The target is the cell wall protein PhiA from Hypocreomycetidae: MKFSGLLSLLPLAVAAPAPAATEAPQPDVFSIMSLRSASPIHFGQVSAALGNFFIHLAAPNATCEGDAAGPSAYFQLEDGALVLYSTDGPRQQAYVDRSGMGQGNFGYTTDPTNPPRNGEVTGWAINEAGNLVFDGSEGLLACPNSIDGAWSLWVSAGVTNPGGNEGCLGFSARTIGIDEPASCTYTS

The starting design is an 85-residue minibinder: MSKLEKVKEYREIRAEQLGIEDPEDVRVVVVHLDSGSYGVFDITDGNANQVLDGDEVTEEQARELEAAGIELLTDEEAFEILASQ

Modelled complex:
């Protein structure tokens, strides 16, 4: 005789512990698309160049395997650090300087260079919506009128006009998983 | 110059930049944004490139562009196309 009633009263949900993380599975390598509807930065691609990050930078001039240089930068998370993806290049690791001098400066170093004295190198995660967050917040800003008409990226430090930039916009940094990412070294 | 004429001019310039023989193969779309306004983008290369210097169009203008054969997308449809690159 089957005891299906007894077995069904012991729900597998009780025996199967909840996943340790409440977040969606993180992609291994990802690009970042900026989302802010009705703005000049909606559907933007995040680039890395000259030690900083940008939206609408047409030619970042990264050195990539297979001549696969494009506007998008490729990223990985490593224990809360945000790094630019490369298989054989120097380590390029993001930092945020929220000090009074840094005002939320969001850049990257290229090994062996160290981040600024007040540079924070951890605190990055992908939330349940698939958006990149820093210190638990979607505090990314894009500021217009940078190099070649691009928008420079900052992390909010409570400064109205970071780096003296006016017209900055907040956005959601949606991560897009990349199956066959190009290995690149980004400019400094 | 009408919005349609500006889109046609954009396609000519962009086709030359991309080495595309027929400007009609430059994929320009109108997107009905979640905000309720209408944006115009070139998505030929898998990125969302601004058309009209990022200026938006009215609903009437969006319908005129669609009537002329320019694809009209929702915000979600445009996102799904761009994210699938």
């Amino acid at each position: 005789m089957k005891f299906s009633g007894l077995l069904s009263l012991l729900p597998l949900a009780v025996a199967a512990p909840a996943p340790a993380a409440t977040e969606a599975p993180q992609p291994d390598v990802f690009s970042i698309m900026s989302l802010r509807s009705a703005s000049p930065i909606h559907f933007g691609q995040v680039s890395a160049a000259l030690g900083n990050f940008f939206i609408h930078l047409a030619a970042p001039n990264a050195t990539c395997e297979g001549d696969a240089a494009g506007p998008s930068a490729y990223f990985q998370l490593e224990d809360g650090a945000l790094v630019l993806y490369s298989t054989d290049g120097p380590r390029q690791q993001a930092y945020v300087d929220r000090s009074g001098m840094g005002q939320g400066n969001f850049g990257y170093t290229t090994d062996p260079t160290n981040p600024p004295r007040n540079g924070e190198v951890t605190g990055w995660a992908i939330n349940e919506a698939g958006n990149l967050v820093f210190d638990g917040s979607e505090g990314l800003l894009a500021c217009p009128n940078s190099i070649d008409g691009a928008w420079s990226l900052w992390v909010s430090a409570g400064v109205t006009n970071p780096g003296g930039n006016e017209g900055c916009l907040g956005f959601s940094a949606r991560t897009i998983g990349i199956d066959e990412p190009a290995s690149c070294t980004y400019t400094s | 110059m009408s919005k349609l004429e500006k889109v046609k001019e954009y396609r000519e310039i962009r086709a030359e930049q991309l080495g595309i023989e027929d400007p009609e193969d430059v994929r320009v779309v109108v997107v009905h944004l979640d905000s309720g306004s209408y944006g115009v983008f070139d998505i030929t290369d898998g990125n969302a490139n601004q058309v009209l210097d990022g200026d938006e169009v009215t609903e009437e203008q969006a319908r005129e562009l669609e009537a002329a054969g320019i694809e009209l997308l929702t915000d979600e449809e445009a996102f799904e196309i761009l994210a699938s690159q």

The site on PhiA combines strand residues (Met33, Leu35, Phe43, Gly44, Gln45, Arg174, Ile176) with loop residues (Ser37, Ala38, Ser39, Pro40, His42, His56). All structures and outcomes here come from computation, with no experimental check. Each round makes replacements in the best binder so far, the incumbent, and is judged against it.

## Round 1

What does Asp34→His + Glu56→Tyr + Leu82→Tyr + Ala83→Leu do to the starting design?

Result: Predicted affinity decreases sharply, and no reliable complex emerges. In the binder's third helix, Leu82 rests on target Phe43 and Ala83 on target Ile176. Enlarging both may crowd these contacts, though the two loop replacements could also contribute.

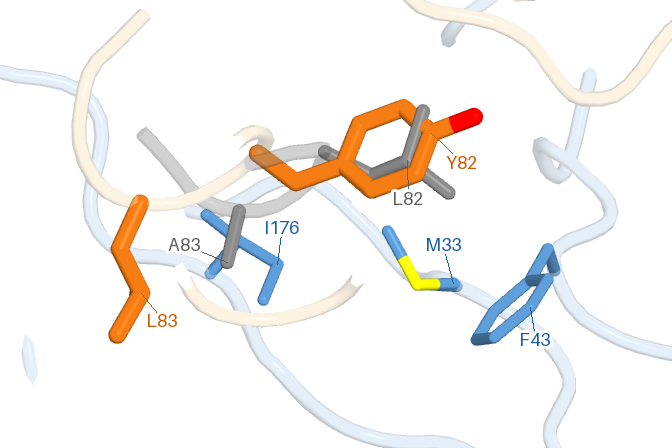
Leu82→Tyr and Ala83→Leu overlaid on the earlier pose by target Met33, Phe43 and Ile176, with old side chains gray, new ones orange and target residues blue. Dashes in these pictures mark polar contacts in a single prediction; only those that persist from model to model count as bonds in the text.

## Round 2

How does Asp34→Met + Phe41→Tyr + Asp75→Leu fare?

Result: The set is predicted to be very damaging, leaving the placement uncertain. Binder Asp75 hydrogen-bonds to target Ser37 and His42, which a leucine side chain cannot do. Tyrosine also adds a hydroxyl to binder Phe41, a strand residue lying against target Phe43. Either could be costly.

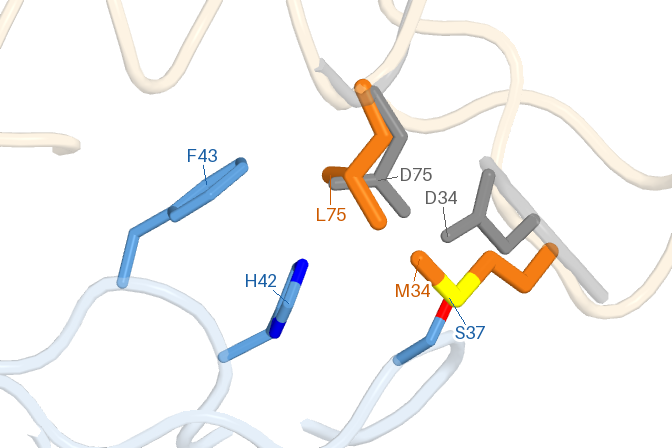
Asp75→Leu and Asp34→Met overlaid on the earlier pose near target Ser37, His42 and Phe43.

## Round 3

What follows from Ser35→Thr + Ser37→Gln + Glu56→Asp + Leu82→His?

Result: The modelled interface deteriorates greatly, with no dependable pose. The first three positions only graze the target's loop around Ala38. Suspicion therefore falls on position 82, where a polar ring displaces the leucine beside target Phe43.

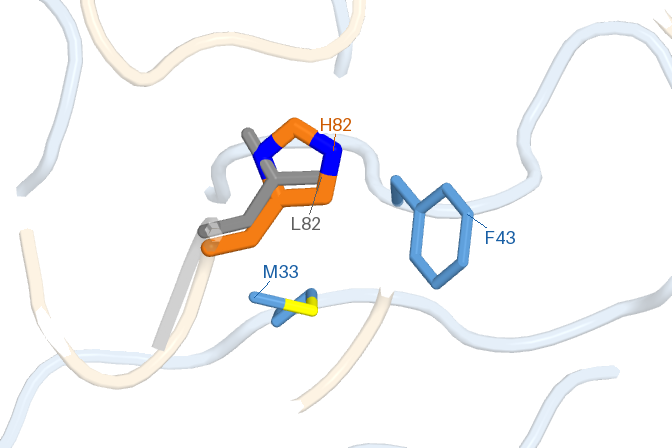
Leu82→His with target Met33 and Phe43.

## Round 4

What happens with Phe41→Glu + Glu56→Asp + Ala78→Ile?

Result: This variant is predicted to bind far more weakly and cannot be placed with confidence. Binder Phe41 and Ala78 both contact target Phe43. A charge at one and a branched side chain at the other plausibly spoil the fit around that nonpolar ring.

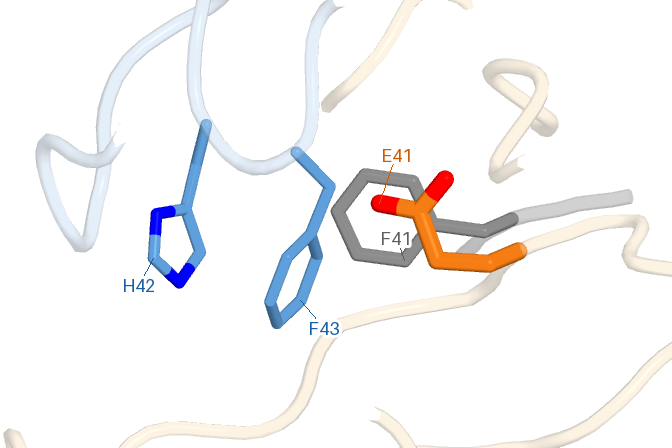
Phe41→Glu with target His42 and Phe43.

## Round 5

What is the effect of Phe41→Met + Glu56→Tyr + Leu82→Phe + Ala83→Phe?

Result: It is far inferior by the score, and its pose is unresolved. The residues facing target Phe43 and Ile176 remain hydrophobic, so shape may matter too: binder position 41 loses its ring while the helix gains two.

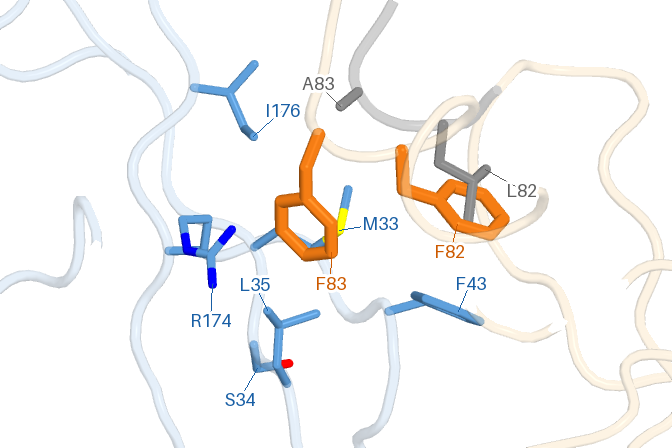
Ala83→Phe and Leu82→Phe overlaid on the earlier pose near target Met33, Leu35, Phe43 and Ile176.

## Round 6

How does Ser35→Glu + Glu56→Gln compare?

Result: Predicted affinity increases greatly, and this becomes the incumbent. In the binder's loops, Glu35 has no lasting target contact and Gln56 just brushes target Ala38 and Ser39. Elsewhere, binder Asp34, Gln50 and Phe79 gain packing against target Ser37, His56 and Phe43 respectively, while binder Asn47 loses its hydrogen bond to target Gln45. The benefit may be indirect, through a slightly different seating.

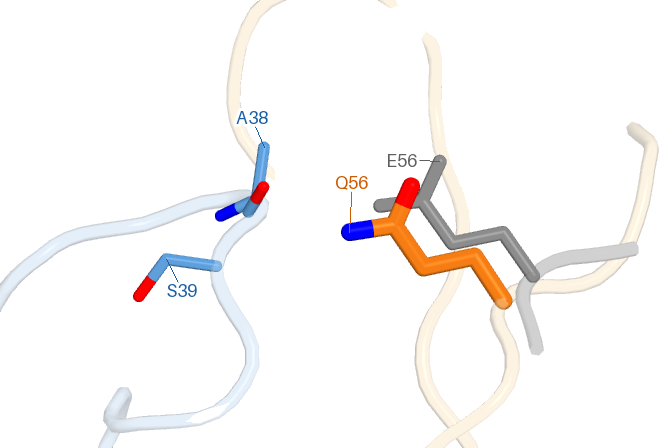
Glu56→Gln with target Ala38 and Ser39.

## Round 7

What does Val31→Leu + Phe79→Ile change?

Result: The variant is predicted to bind more weakly. Binder Leu31, in the first strand, reaches target Phe43 better than valine does. Ile79 keeps target Leu35 and Phe43 but gives up Met33 and Arg174, suggesting that a broad ring covers this patch better. Binder Asn47 regains its bond to target Gln45 and Asp75 packs against His42, but Gln50 leaves His56.

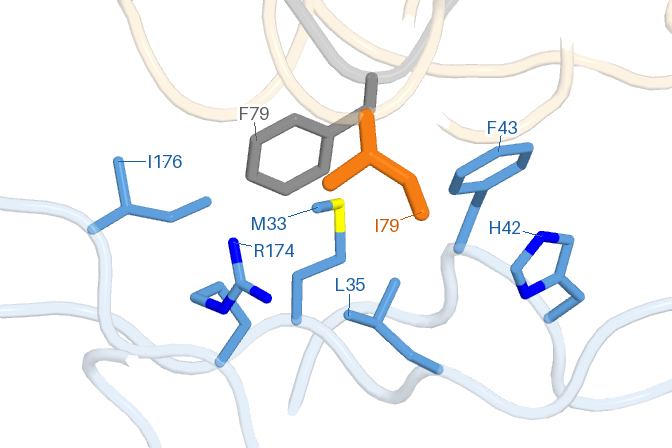
Phe79→Ile with target Met33, Leu35, Phe43 and Arg174.

## Round 8

What comes of Lys3→Ile + Glu21→Ser?

Result: The pair is inferior by the score. These positions, in the binder's first helix and a loop, have no steady contact with PhiA before or after, so the contacts do not explain the decline.

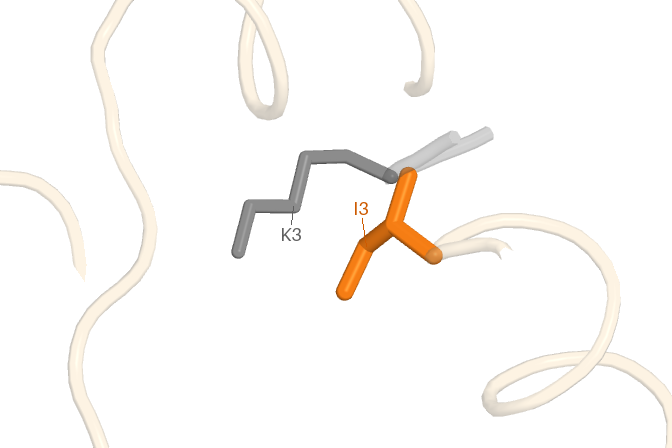
Lys3→Ile, with no target residue near enough to draw.

## Round 9

How does Asn47→Tyr + Gln56→Phe + Leu82→Val perform?

Result: Predicted affinity decreases. Binder Tyr47 still lies against target Gln45, and Val82 against Met33 and Phe43. Binder Phe56 even gains packing on target Ala38 and Ser39, as does Asp75 on His42. The smaller valine may fill its space less well, but the contacts show no clear cause.

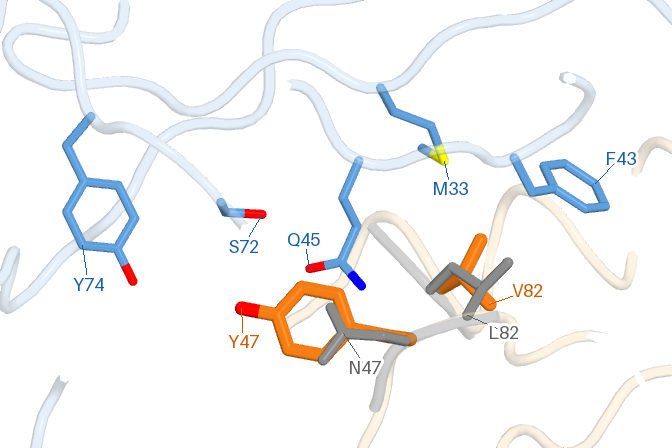
Leu82→Val and Asn47→Tyr with target Met33, Phe43 and Gln45.

## Round 10

What does Val31→Trp + Gln50→Met + Leu82→Gln bring?

Result: The modelled interface deteriorates severely, and no convincing pose remains. Tryptophan adds much bulk near target Phe43, while glutamine puts an amide where leucine meets target Met33 and Phe43. Methionine also removes a polar group beside target His56. Their effects cannot be separated.

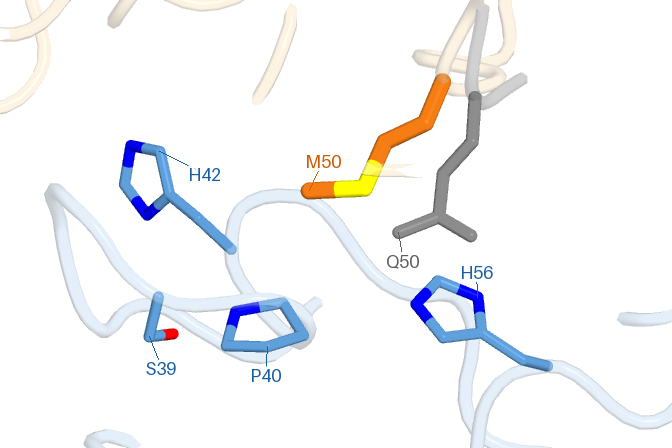
Gln50→Met overlaid on the earlier pose near target Ser39, Pro40, His42 and His56.

## Round 11

What happens with Gly39→Ser + Ala48→Gly + Gly54→Pro?

Result: The set is predicted to be advantageous and is carried forward. In the binder's loop, Gly48 exchanges alanine's packing on target Phe43 for a backbone-to-backbone hydrogen bond with it, perhaps because glycine allows a closer approach. Binder Pro54 newly rests on target Ala38, while binder Ser39 makes no steady contact.

Binder Gly46 and Asn47 also gain hydrogen bonds to target Gln45, and Asn47 another to His56. These gains seem to outweigh the lost contacts of binder Asp34 with target Ser37 and of Gln50 with His56.

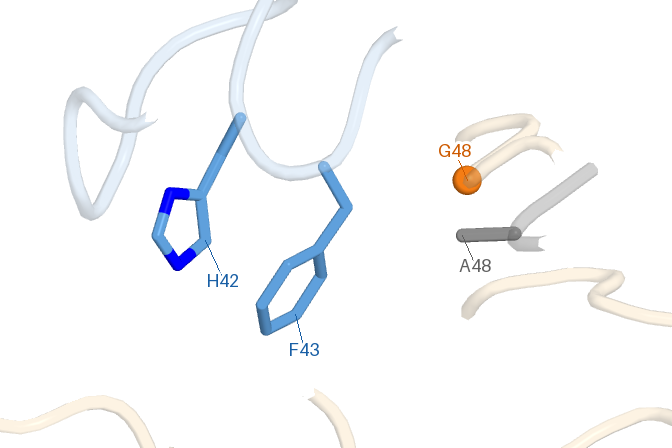
Ala48→Gly with target His42 and Phe43.

## Round 12

How does Glu12→Arg + Val40→Ala + Ser84→Ala fare?

Result: This design is predicted to bind more weakly. None of the three positions holds a target contact, yet binder Asn47 loses its hydrogen bond to target His56. Trimming Val40 in the second strand might loosen the binder's fold, though that is conjecture.

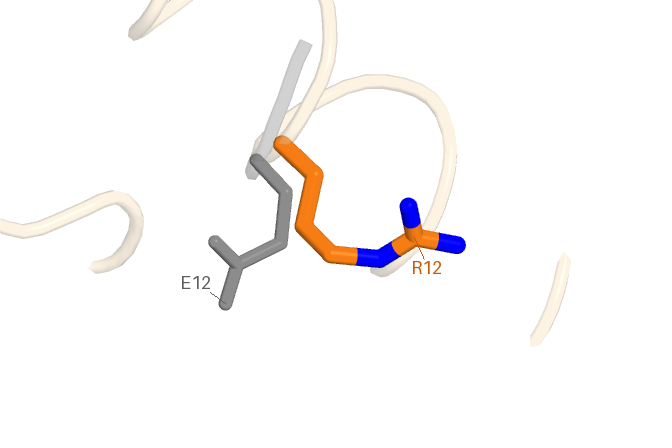
Glu12→Arg, with no target residue close enough to show.

## Round 13

What follows from Asn47→Asp + Pro54→Ala + Phe79→Asp + Ala83→Glu?

Result: Predicted affinity decreases steeply, with no trustworthy placement. Binder Phe79 and Ala83 together cover target Met33, Leu35, Arg174 and Ile176. Despite the arginine, this mostly nonpolar patch probably suits carboxylates poorly. The loop replacements also alter the partners of target Gln45, His56 and Ala38.

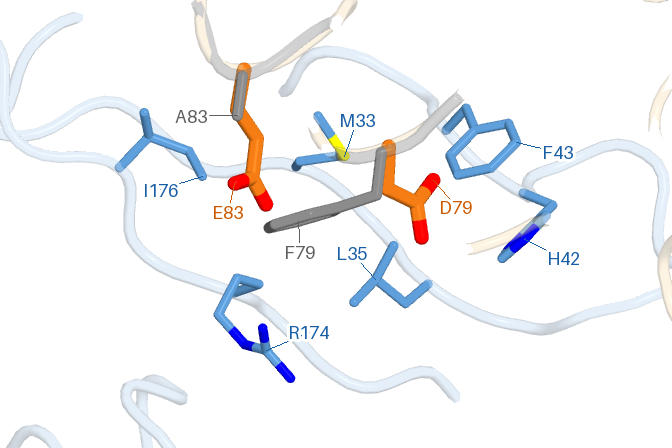
Phe79→Asp and Ala83→Glu overlaid on the earlier pose near target Met33, Leu35, Arg174 and Ile176.

## Round 14

What is the effect of Gln50→Leu + Asp75→Glu + Phe79→His + Leu82→Phe?

Result: The combination is predicted to be highly damaging, and the pose becomes uncertain. Histidine keeps a ring at binder position 79 but is more polar against target Met33 and Leu35. Glutamate may overreach Asp75's bond to target His42, and Phe82 may crowd target Phe43.

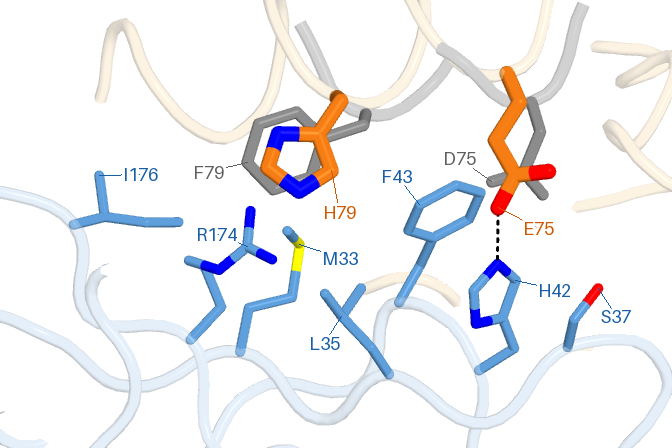
Phe79→His and Asp75→Glu with target Met33, Leu35, His42 and Arg174.

## Round 15

How does Leu33→Arg + Phe41→Gln + Leu82→Phe compare?

Result: It is far inferior by the score and finds no credible pose. Binder Leu33 sits on target Ala38, and binder Phe41 on target Phe43. Making both strand residues polar likely removes useful hydrophobic packing, while position 82 again grows.

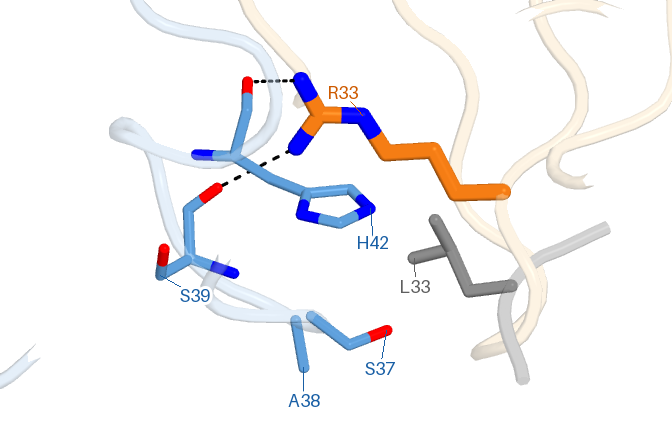
Leu33→Arg with target Ser37, Ala38, Ser39 and His42.

## Round 16

What comes of Pro54→Phe + Phe79→Asn?

Result: The modelled interface deteriorates drastically, with the binder's position left in doubt. A small, polar asparagine is unlikely to span target Met33, Leu35, Arg174 and Ile176 as Phe79 does. Swapping proline for a large aromatic beside target Ala38 may add to the loss.

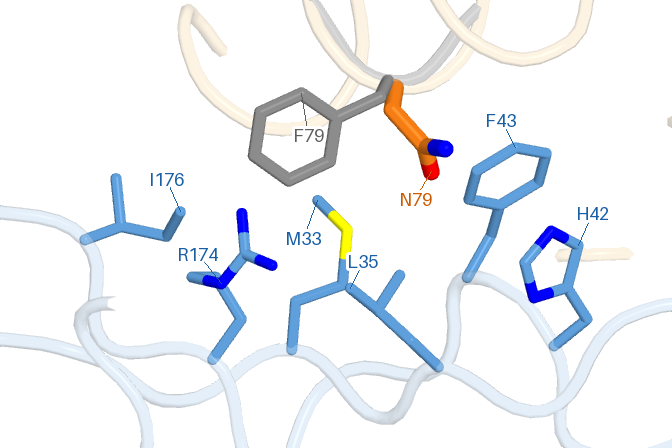
Phe79→Asn overlaid on the earlier pose near target Met33, Leu35, Arg174 and Ile176.

## Round 17

What does Asn47→Ser + Pro54→Val + Phe79→Lys + Ala83→Phe do?

Result: The variant is predicted to bind much more weakly, and no reliable complex forms. Binder Lys79 would bring a positive charge toward target Arg174 and its hydrophobic neighbours, and Phe83 may be too large against target Ile176. Serine may also fall short of Asn47's bonds to target Gln45 and His56.

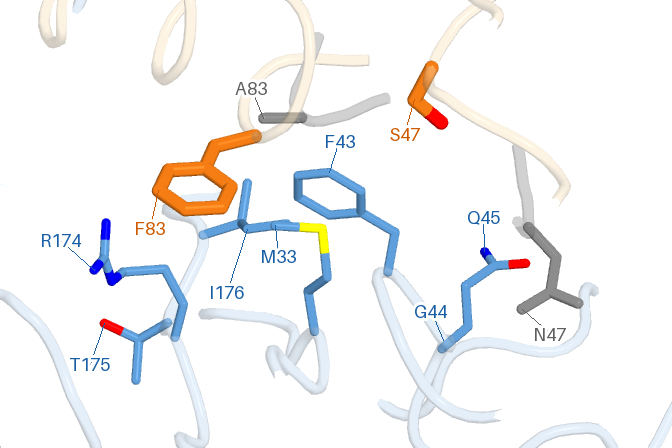
Ala83→Phe and Asn47→Ser with target Phe43, Gln45, Arg174 and Ile176.

## Round 18

How does Glu12→Arg + Gln17→Glu + Asp45→Thr + Asp53→Pro perform?

Result: Predicted affinity increases, and the variant becomes the incumbent. None of the new residues contacts PhiA steadily. Binder Gly46 even loses its bond to target Gln45, and Phe79 its packing on Ile176, so the contacts leave the gain unexplained. Proline might stiffen its loop. Glu12→Arg also appears in the inferior round 12 variant and cannot be credited alone.

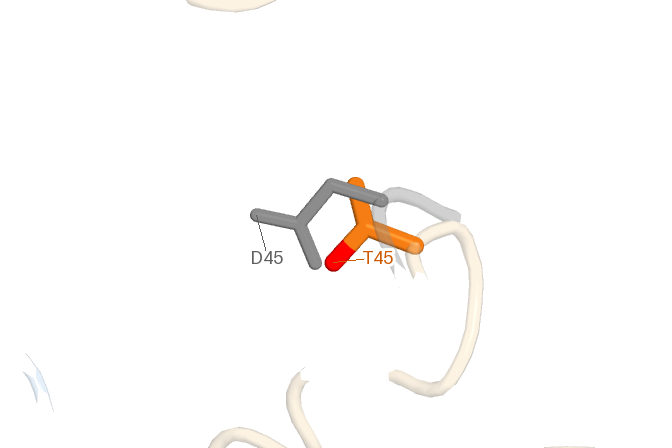
Asp45→Thr, with no target residue near enough to draw.

## The final design

The best design overall carries the replacements from rounds 6, 11 and 18. It has a confidently modelled interface and is predicted to bind far more tightly than the start.

Its sequence is: MSKLEKVKEYRRIRAEELGIEDPEDVRVVVVHLDEGSYSVFDITTGNGNQVLPPDQVTEEQARELEAAGIELLTDEEAFEILASQ

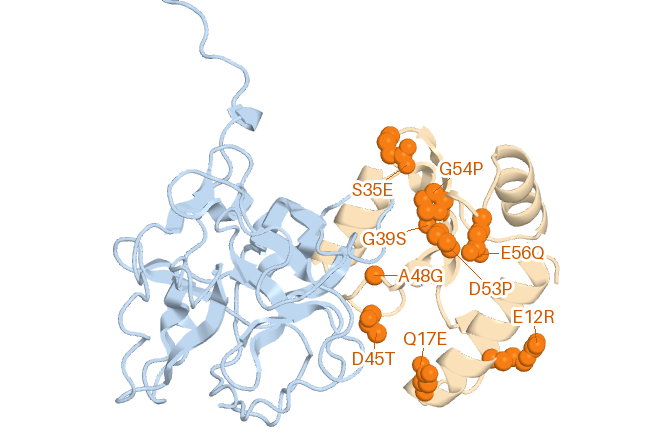
The whole final complex, with the target pale blue, the binder pale orange and side chains that differ from the start as orange spheres.

## What does PhiA want from a binder?

The predictions favor a close-fitting hydrophobic surround for target Phe43, supplied by binder Val31, Phe41, Ala78 and Leu82. Beside it, they favor a broad nonpolar ring, binder Phe79, over target Met33, Leu35 and Arg174, and a small Ala83 against target Ile176. Binder Leu33 and Pro54 provide nonpolar cover for target Ala38.

Around this core, the favored design uses hydrogen bonds. Binder Asp75 bonds to target His42, Asn47 to His56 and the Gln45 backbone, and Gln50 to the Ser39 backbone. A glycine at binder position 48 pairs its backbone with that of target Phe43.

The predictions argue against polar or charged residues at binder positions 41, 79 and 82, added bulk at 82 and 83, and replacing Asp75. Every replacement comes in a group, so these warnings rest on recurring patterns. The predicted gains all leave the hydrophobic core residues in place and change loops or positions away from the interface.